# Fitting a nanobody to a UPF0223 protein

How can a binder cover a hydrophobic patch while satisfying the polar groups around it? This site on a UPF0223 protein from Bacillota poses that problem: its largely helical surface mixes aliphatic and aromatic side chains with threonines, asparagines and acidic residues, which need new partners when they lose water.

Target sequence: MYDYPLDPSWSIDEITTVIALYNAVEKAYEGGIARHEFMNAYRAFTAIVDSQAMQKQLDRAFEKASSYSIYKVFKEAQKGVEWIQL

Starting nanobody (VHH): QVQLVESGGGLVQAGGSLRLSCAASGLTISDNIMGWFRQAPGKEREFVAAISSSGRTYYADSVKGRFTISRDNSKNTQYLQMNSLKPEDTAVYYCAAKEYTDDGTRFRISYWGQGTQVTVSS

Predicted starting complex, target first:
Amino acid sequence: MYDYPLDPSWSIDEITTVIALYNAVEKAYEGGIARHEFMNAYRAFTAIVDSQAMQKQLDRAFEKASSYSIYKVFKEAQKGVEWIQL
Amino acid sequence: QVQLVESGGGLVQAGGSLRLSCAASGLTISDNIMGWFRQAPGKEREFVAAISSSGRTYYADSVKGRFTISRDNSKNTQYLQMNSLKPEDTAVYYCAAKEYTDDGTRFRISYWGQGTQVTVSS
């Protein structure tokens, strides 16, 4: 069993923002999430983790731990659907 | 007006246990991300544990297997069970909450308790 990736040296804003994104992705796979709710979490995440390399590393580590892909949920949101369910 | 009130801190010998409580008012803990952070003298505040609205728990590597975060929604209270305590766990422990807003253009709001001192002696 893998733990979700978190860096304990991150600020409270970084930690809580990343956890909020993880929670939004879980909802998308497990019961669905409104597009705007996911996009709010995603935009906050990209604003704080502003390196694309780090964003990809985190997505890969999260998928390894959870089996859920942040990228796939984002791609669904970009299609313009109002309710995201994978 | 959100209020988070910690309790349960104190002095304990290494290897001992403590249970911290955080009673919340002005927000519903099951609708929010709740967590614990700690700050040792001369150090920056660091993440300890969190519980999401879905109930999933998260832990810093240094506390995994020893600490357990939980909540009792009927009492609007979260807990941190701390076992196998070490001197390096000595810190002020803060209850924290992050509230979501429906407005996609505003920052999320963070709330802090006043902190409770945990001292672990050798």

All structures and binding changes here are computed, not measured, and reflect how a structure prediction model rates each interface. Numbering is sequential along each chain. Each mutant is made from and compared with the template, the best design so far.

## 1. Arg56Val

Q: What does Arg56Val in the binder's CDR2 do?

A: Predicted affinity is about the same, so the template stays. Arginine hydrogen-bonds to target Tyr4 and forms a salt bridge with target Glu26. Valine keeps only the packing against Tyr4, and binder Phe47 loses contact with target Ile19. The arginine's polar links seem to add little in this pose.

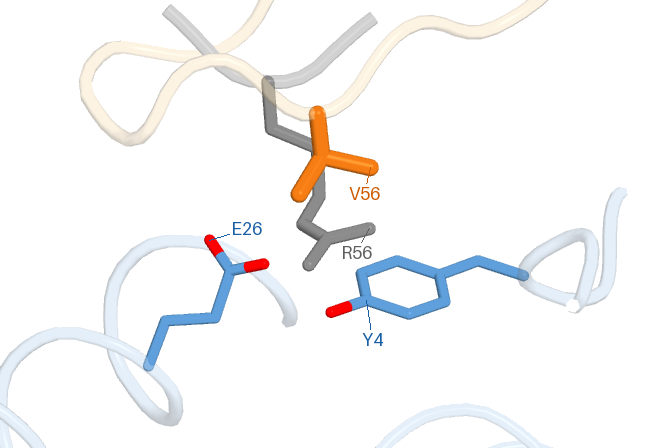
Arg56Val is shown with the old side chain in gray, the new one in orange, and target Tyr4 and Glu26 in blue. Throughout, dashed lines are the polar contacts of just the one model drawn; the text counts only contacts that most of the models share.

## 2. Arg56Lys, Tyr58Val, Tyr100Gln

Q: How do Arg56Lys and Tyr58Val in CDR2 fare with Tyr100Gln in CDR3?

A: The mutant ranks lower, and its placement is too uncertain to assign contacts. In the template, Tyr58 lies against target Tyr4, Ile19 and Tyr22, while Tyr100 only grazes target Ala20. Losing the ring at 58 is a plausible cause, but the edits cannot be separated.

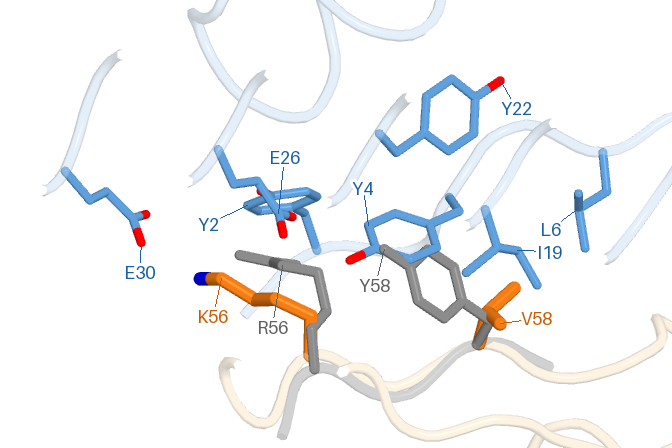
Arg56Lys and Tyr58Val appear with target residues including Tyr4, Ile19, Tyr22 and Glu26.

## 3. Ile33Tyr

Q: What follows from Ile33Tyr in CDR1?

A: The edit is expected to reduce affinity. Isoleucine meets target Ile19 and Ala20, matching one aliphatic surface with another. Tyrosine may be too bulky or polar here, although the mutant yields no reliable pose to confirm this.

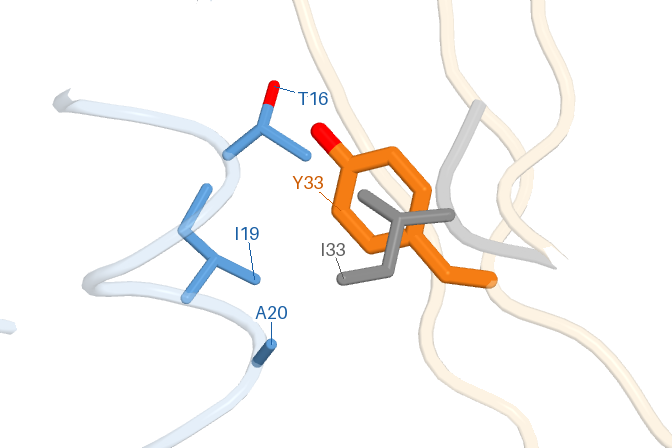
Ile33Tyr is drawn beside target Thr16, Ile19 and Ala20.

## 4. Ala50Thr

Q: How does Ala50Thr in CDR2 affect the interface?

A: The modelled interaction gets weaker. Alanine lightly touches target Ile19, and the threonine's contacts are unresolved. A branched side chain bearing a hydroxyl may fit poorly beside this hydrophobic residue.

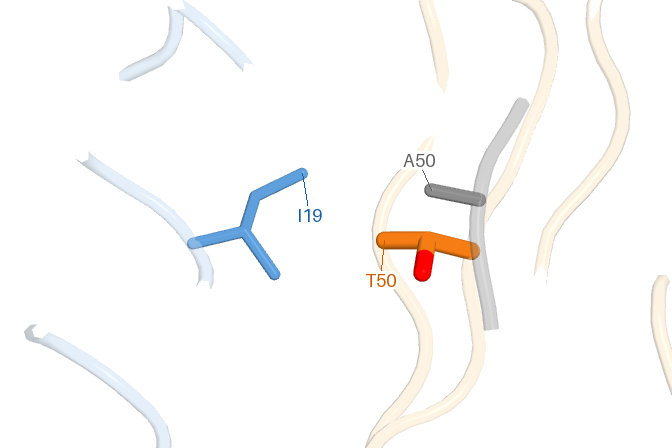
Ala50Thr is shown with target Ile19.

## 5. Asp102Ser

Q: What happens when Asp102Ser removes a charge from CDR3?

A: The mutant ranks about level with the template and is not kept. Aspartate skims target His36 and Asn40, whereas serine makes a backbone hydrogen bond with Asn40. Binder Ser52 also gains a hydrogen bond to target Asn23. These bonds bring no evident benefit, perhaps because they merely replace bonds to water.

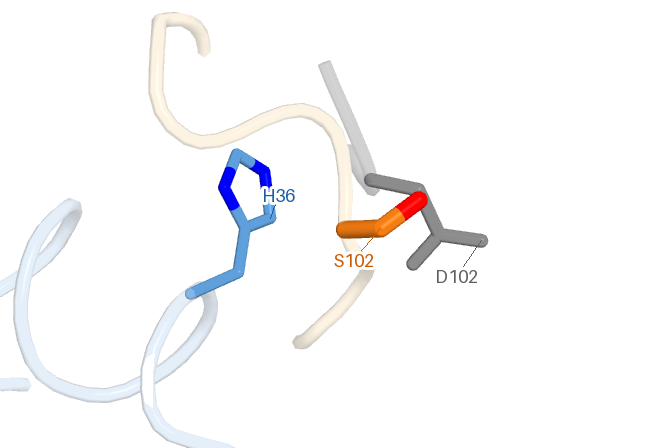
Asp102Ser appears beside target His36.

## 6. Asn32Tyr, Ser53Trp, Lys98Phe

Q: What comes of adding an aromatic ring to each CDR through Asn32Tyr, Ser53Trp and Lys98Phe?

A: Predicted affinity is lower. In the template, Asn32 has no lasting partner, but Ser53 hydrogen-bonds to target Asn23 and Lys98 to target Thr16. Large rings could disrupt those bonds, though no dependable structure emerges and no single edit can be blamed.

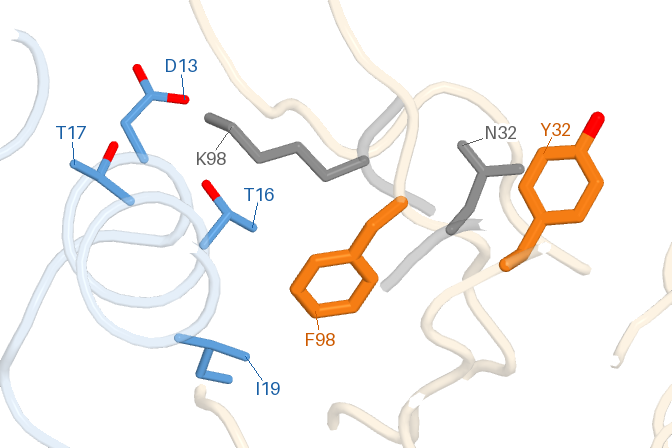
Lys98Phe and Asn32Tyr are drawn with target Asp13, Thr16, Thr17 and Ile19.

## 7. Tyr58His, Lys98Arg, Asp103Ser

Q: Where does Tyr58His in CDR2, joined by Lys98Arg and Asp103Ser in CDR3, leave the design?

A: It is a poorer predicted binder, with no settled pose. Histidine is smaller and more polar than tyrosine and may cover target Tyr4, Ile19 and Tyr22 less well. Altering Lys98's bond to target Thr16, or Asp103's faint contact with target Asn40, could also contribute.

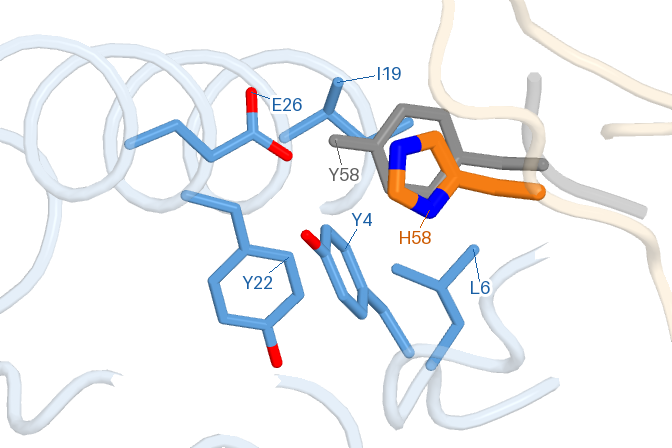
Tyr58His is shown among target Tyr4, Leu6, Ile19, Tyr22 and Glu26.

## 8. Ser53Tyr, Ser54Thr, Arg56Asn

Q: What is the combined effect of Ser53Tyr, Ser54Thr and Arg56Asn in CDR2?

A: Together they are expected to reduce affinity. Both template serines hydrogen-bond to target Asn23, and Arg56 engages target Tyr4 and Glu26. Since valine is tolerated at 56, crowding near Asn23 is a reasonable suspicion, but the mutant's geometry is too uncertain to check it.

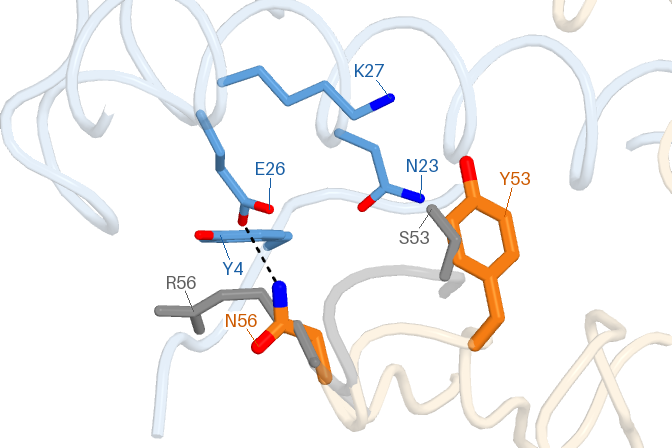
Arg56Asn and Ser53Tyr appear with target Tyr4, Asn23, Glu26 and Lys27.

## 9. Ser52Val

Q: How does Ser52Val in CDR2 compare with the template?

A: The modelled interaction is essentially unchanged, and serine stays. Valine rests against target Asn23 as serine does, and binder Phe107 gains contact with target Ile48. Position 52 apparently has room for a small branched side chain.

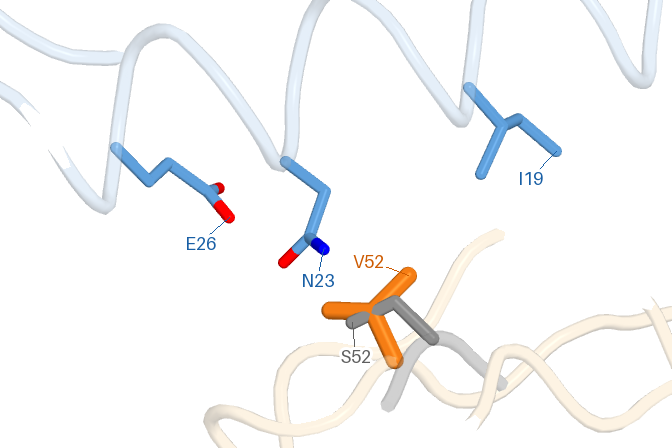
Ser52Val is drawn with target Ile19, Asn23 and Glu26.

## 10. Arg108Thr

Q: What does Arg108Thr in CDR3 do?

A: Predicted affinity is far higher, and this mutant becomes the template. Arginine has no persistent target contact, and threonine only brushes target Asp13 and Thr16, so local contacts do not explain the gain.

The shorter, neutral side chain may let the binder settle differently. Binder Arg56 moves its salt bridge from target Glu26 to Glu30, while binder Ser52, Ser54 and Tyr58 now hydrogen-bond to Glu26. Binder Phe107 lies against target Ala20, Asn40, Ala41 and Ala44.

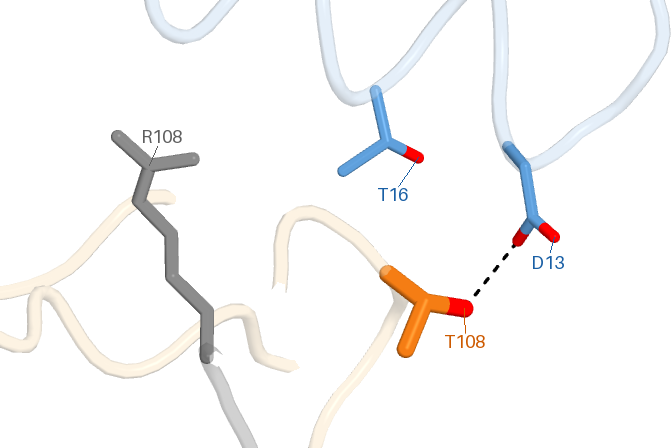
Arg108Thr is shown near target Asp13 and Thr16, with the old binder laid onto the new pose.

## 11. Tyr58Phe

Q: What happens when Tyr58Phe removes a hydroxyl from CDR2?

A: The mutant ranks lower than the new template. Phenylalanine still covers target Tyr4, Ile19 and Tyr22 but cannot hydrogen-bond to target Glu26. Binder Ser52 also loses its bond to Glu26, binder Arg56 switches from target Glu30 back to Glu26, and binder Phe47 leaves target Ile19. The hydroxyl seems to help organize this polar network.

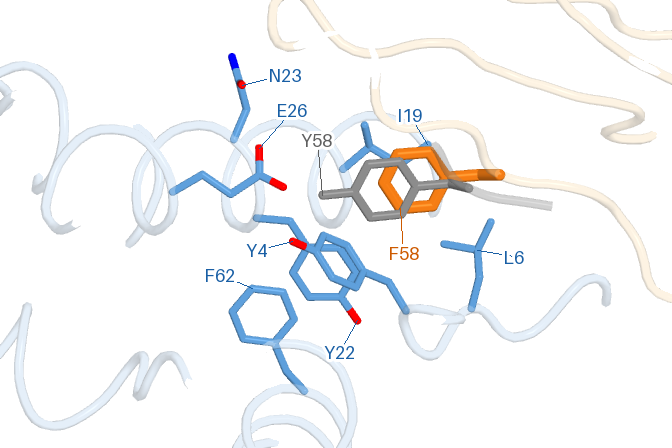
Tyr58Phe appears with target residues including Tyr4, Ile19, Tyr22 and Glu26.

## 12. Ser54Ala, Arg56Ser, Phe107Ile

Q: How do Ser54Ala and Arg56Ser in CDR2 fare alongside Phe107Ile in CDR3?

A: The result is a poorer predicted binder. Ala54 touches target Glu26 without serine's hydrogen bond. Ser56 bonds to target Tyr4 and Glu26 but lacks arginine's links to Glu30 and Tyr68. Ile107 keeps the backbone bond to target Thr17, yet packs against Thr16 and Thr17 instead of the alanine-rich patch. Any of these losses could matter.

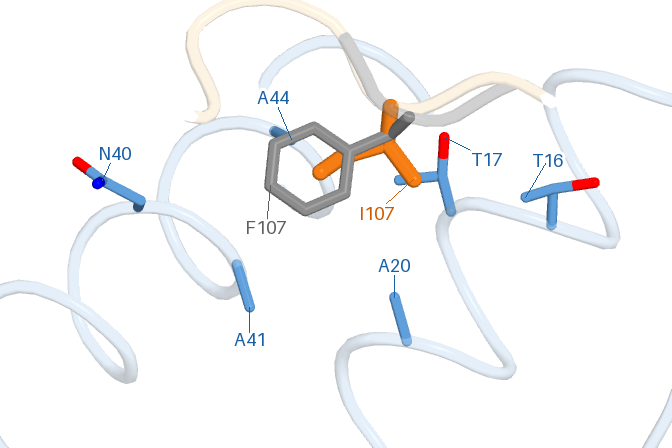
Phe107Ile is drawn with target Thr16, Thr17, Ala20, Asn40, Ala41 and Ala44.

## 13. Ser54Gly, Tyr100Met, Phe107Arg

Q: What results from Ser54Gly in CDR2 with Tyr100Met and Phe107Arg in CDR3?

A: The modelled interaction gets much weaker. Gly54 loses the bond to target Glu26 and only skims Asn23. Met100 gives up tyrosine's packing against target Glu37, and neither it nor Arg107 holds a steady contact. The pose shifts, bringing binder Tyr59 against target Met1. A charge probably suits the alanine-rich patch poorly, though that edit is not tested alone.

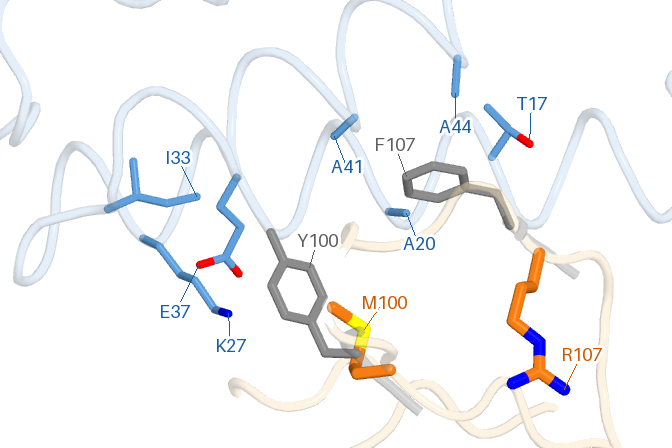
Phe107Arg and Tyr100Met appear with target residues including Thr17, Ala20, Glu37, Ala41 and Ala44.

## 14. Ser52Tyr, Ser54Met, Ile109Met

Q: Where does a mutant with Ser52Tyr and Ser54Met in CDR2 and Ile109Met in CDR3 rank?

A: It ranks far lower and cannot be placed reliably. Both template serines donate hydrogen bonds to target Glu26, while Ile109 makes only glancing contact with target Ile12 and Thr16. Larger side chains may break those bonds and crowd the helix, but each edit's share is unknown.

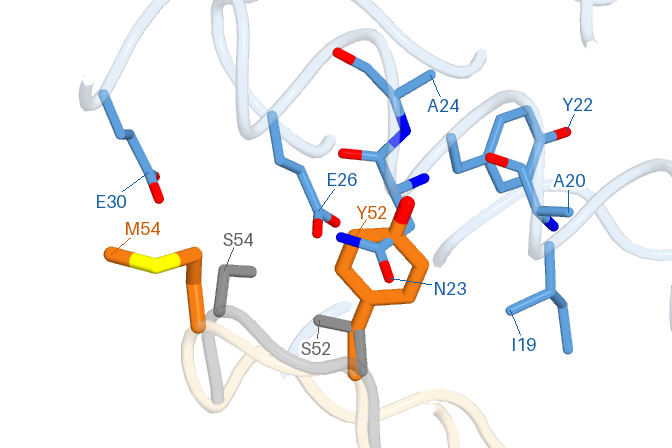
Ser52Tyr and Ser54Met are shown near target Asn23, Glu26 and Glu30, with the mutant laid onto the template's pose.

## 15. Ser52Thr

Q: What does adding a methyl group to CDR2 through Ser52Thr do?

A: It is expected to enhance affinity, and the edit joins the template. Like serine, threonine packs against target Asn23 and hydrogen-bonds to target Glu26. The unchanged contacts leave the gain unexplained, though the methyl may fill space or steady the hydroxyl. Valine's neutral result on the earlier template hints that branching alone is insufficient.

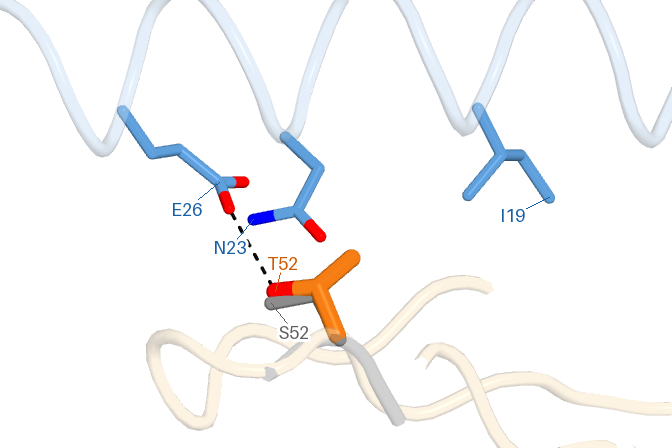
Ser52Thr is drawn beside target Ile19, Asn23 and Glu26.

## 16. Ile33Leu, Ser53Thr, Thr105Gly

Q: What follows from Ile33Leu in CDR1, Ser53Thr in CDR2 and Thr105Gly in CDR3?

A: The mutant is a better predicted binder, and all three edits are kept. Leu33 retains target Ile19 and Ala20 but releases Asn23. Thr53 preserves the hydrogen bond to target Asn23, adds a backbone bond to it and reaches Lys27. Gly105 grazes target Asn40 and Ala44, where threonine has no stable contact.

Elsewhere, binder Ala50, Thr52 and Arg106 gain packing against target Ile19, Glu26 and Glu14, respectively. This suggests a closer overall fit, which cannot be credited to any one edit.

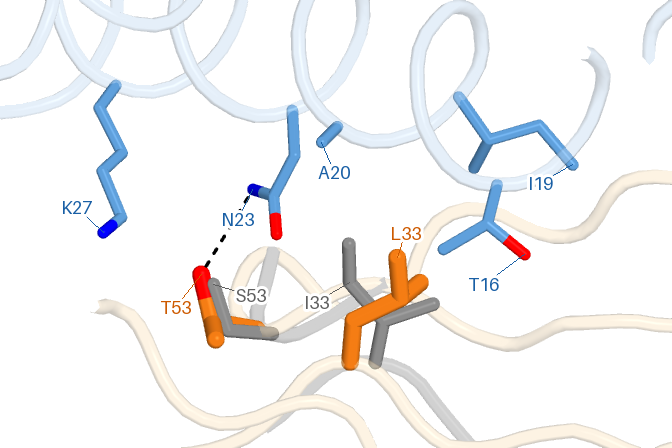
Ile33Leu and Ser53Thr appear with target Thr16, Ile19, Ala20, Asn23 and Lys27.

## What this target wants from a binder

The best design carries Ile33Leu, Ser52Thr, Ser53Thr, Thr105Gly and Arg108Thr. Its predicted affinity is far higher than the starting design's, and its interface is confidently modelled.

Final sequence: QVQLVESGGGLVQAGGSLRLSCAASGLTISDNLMGWFRQAPGKEREFVAAITTSGRTYYADSVKGRFTISRDNSKNTQYLQMNSLKPEDTAVYYCAAKEYTDDGGRFTISYWGQGTQVTVSS

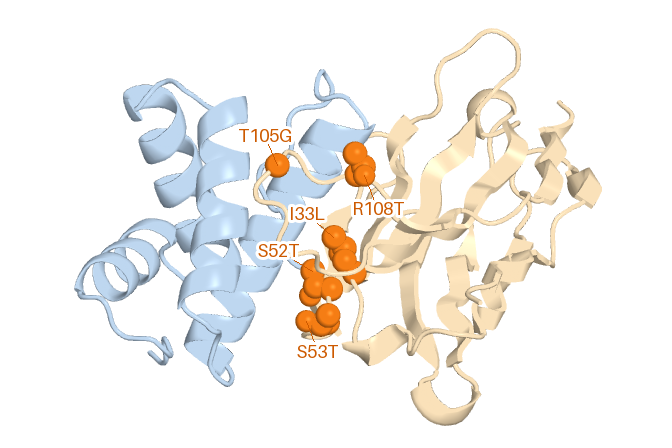
The whole final complex shows the target in pale blue and the binder in pale orange, with side chains that differ from the start as orange spheres.

The predictions favor compact nonpolar side chains over target Ile19 and Ala20: leucine or isoleucine at binder position 33 and alanine at 50. Framework Phe37, Phe47 and Trp112, never edited, extend this cover to target Leu6, Ile12 and Ile15.

Around target Asn23 and Glu26, they favor small hydroxyl-bearing residues at 52 to 54, and tyrosine at 58 for both its ring and its hydroxyl. Binder Arg56 pairs with target Glu30, although it is replaceable in the starting design. In CDR3, the strongest evidence supports threonine over arginine at 108, while support for phenylalanine at 107 comes only from combined edits.

The predictions argue against tyrosine at 33, threonine at 50 and losing the hydroxyl at 58. Less directly, they also discourage a charge at 107 and bulky side chains at 52 to 54.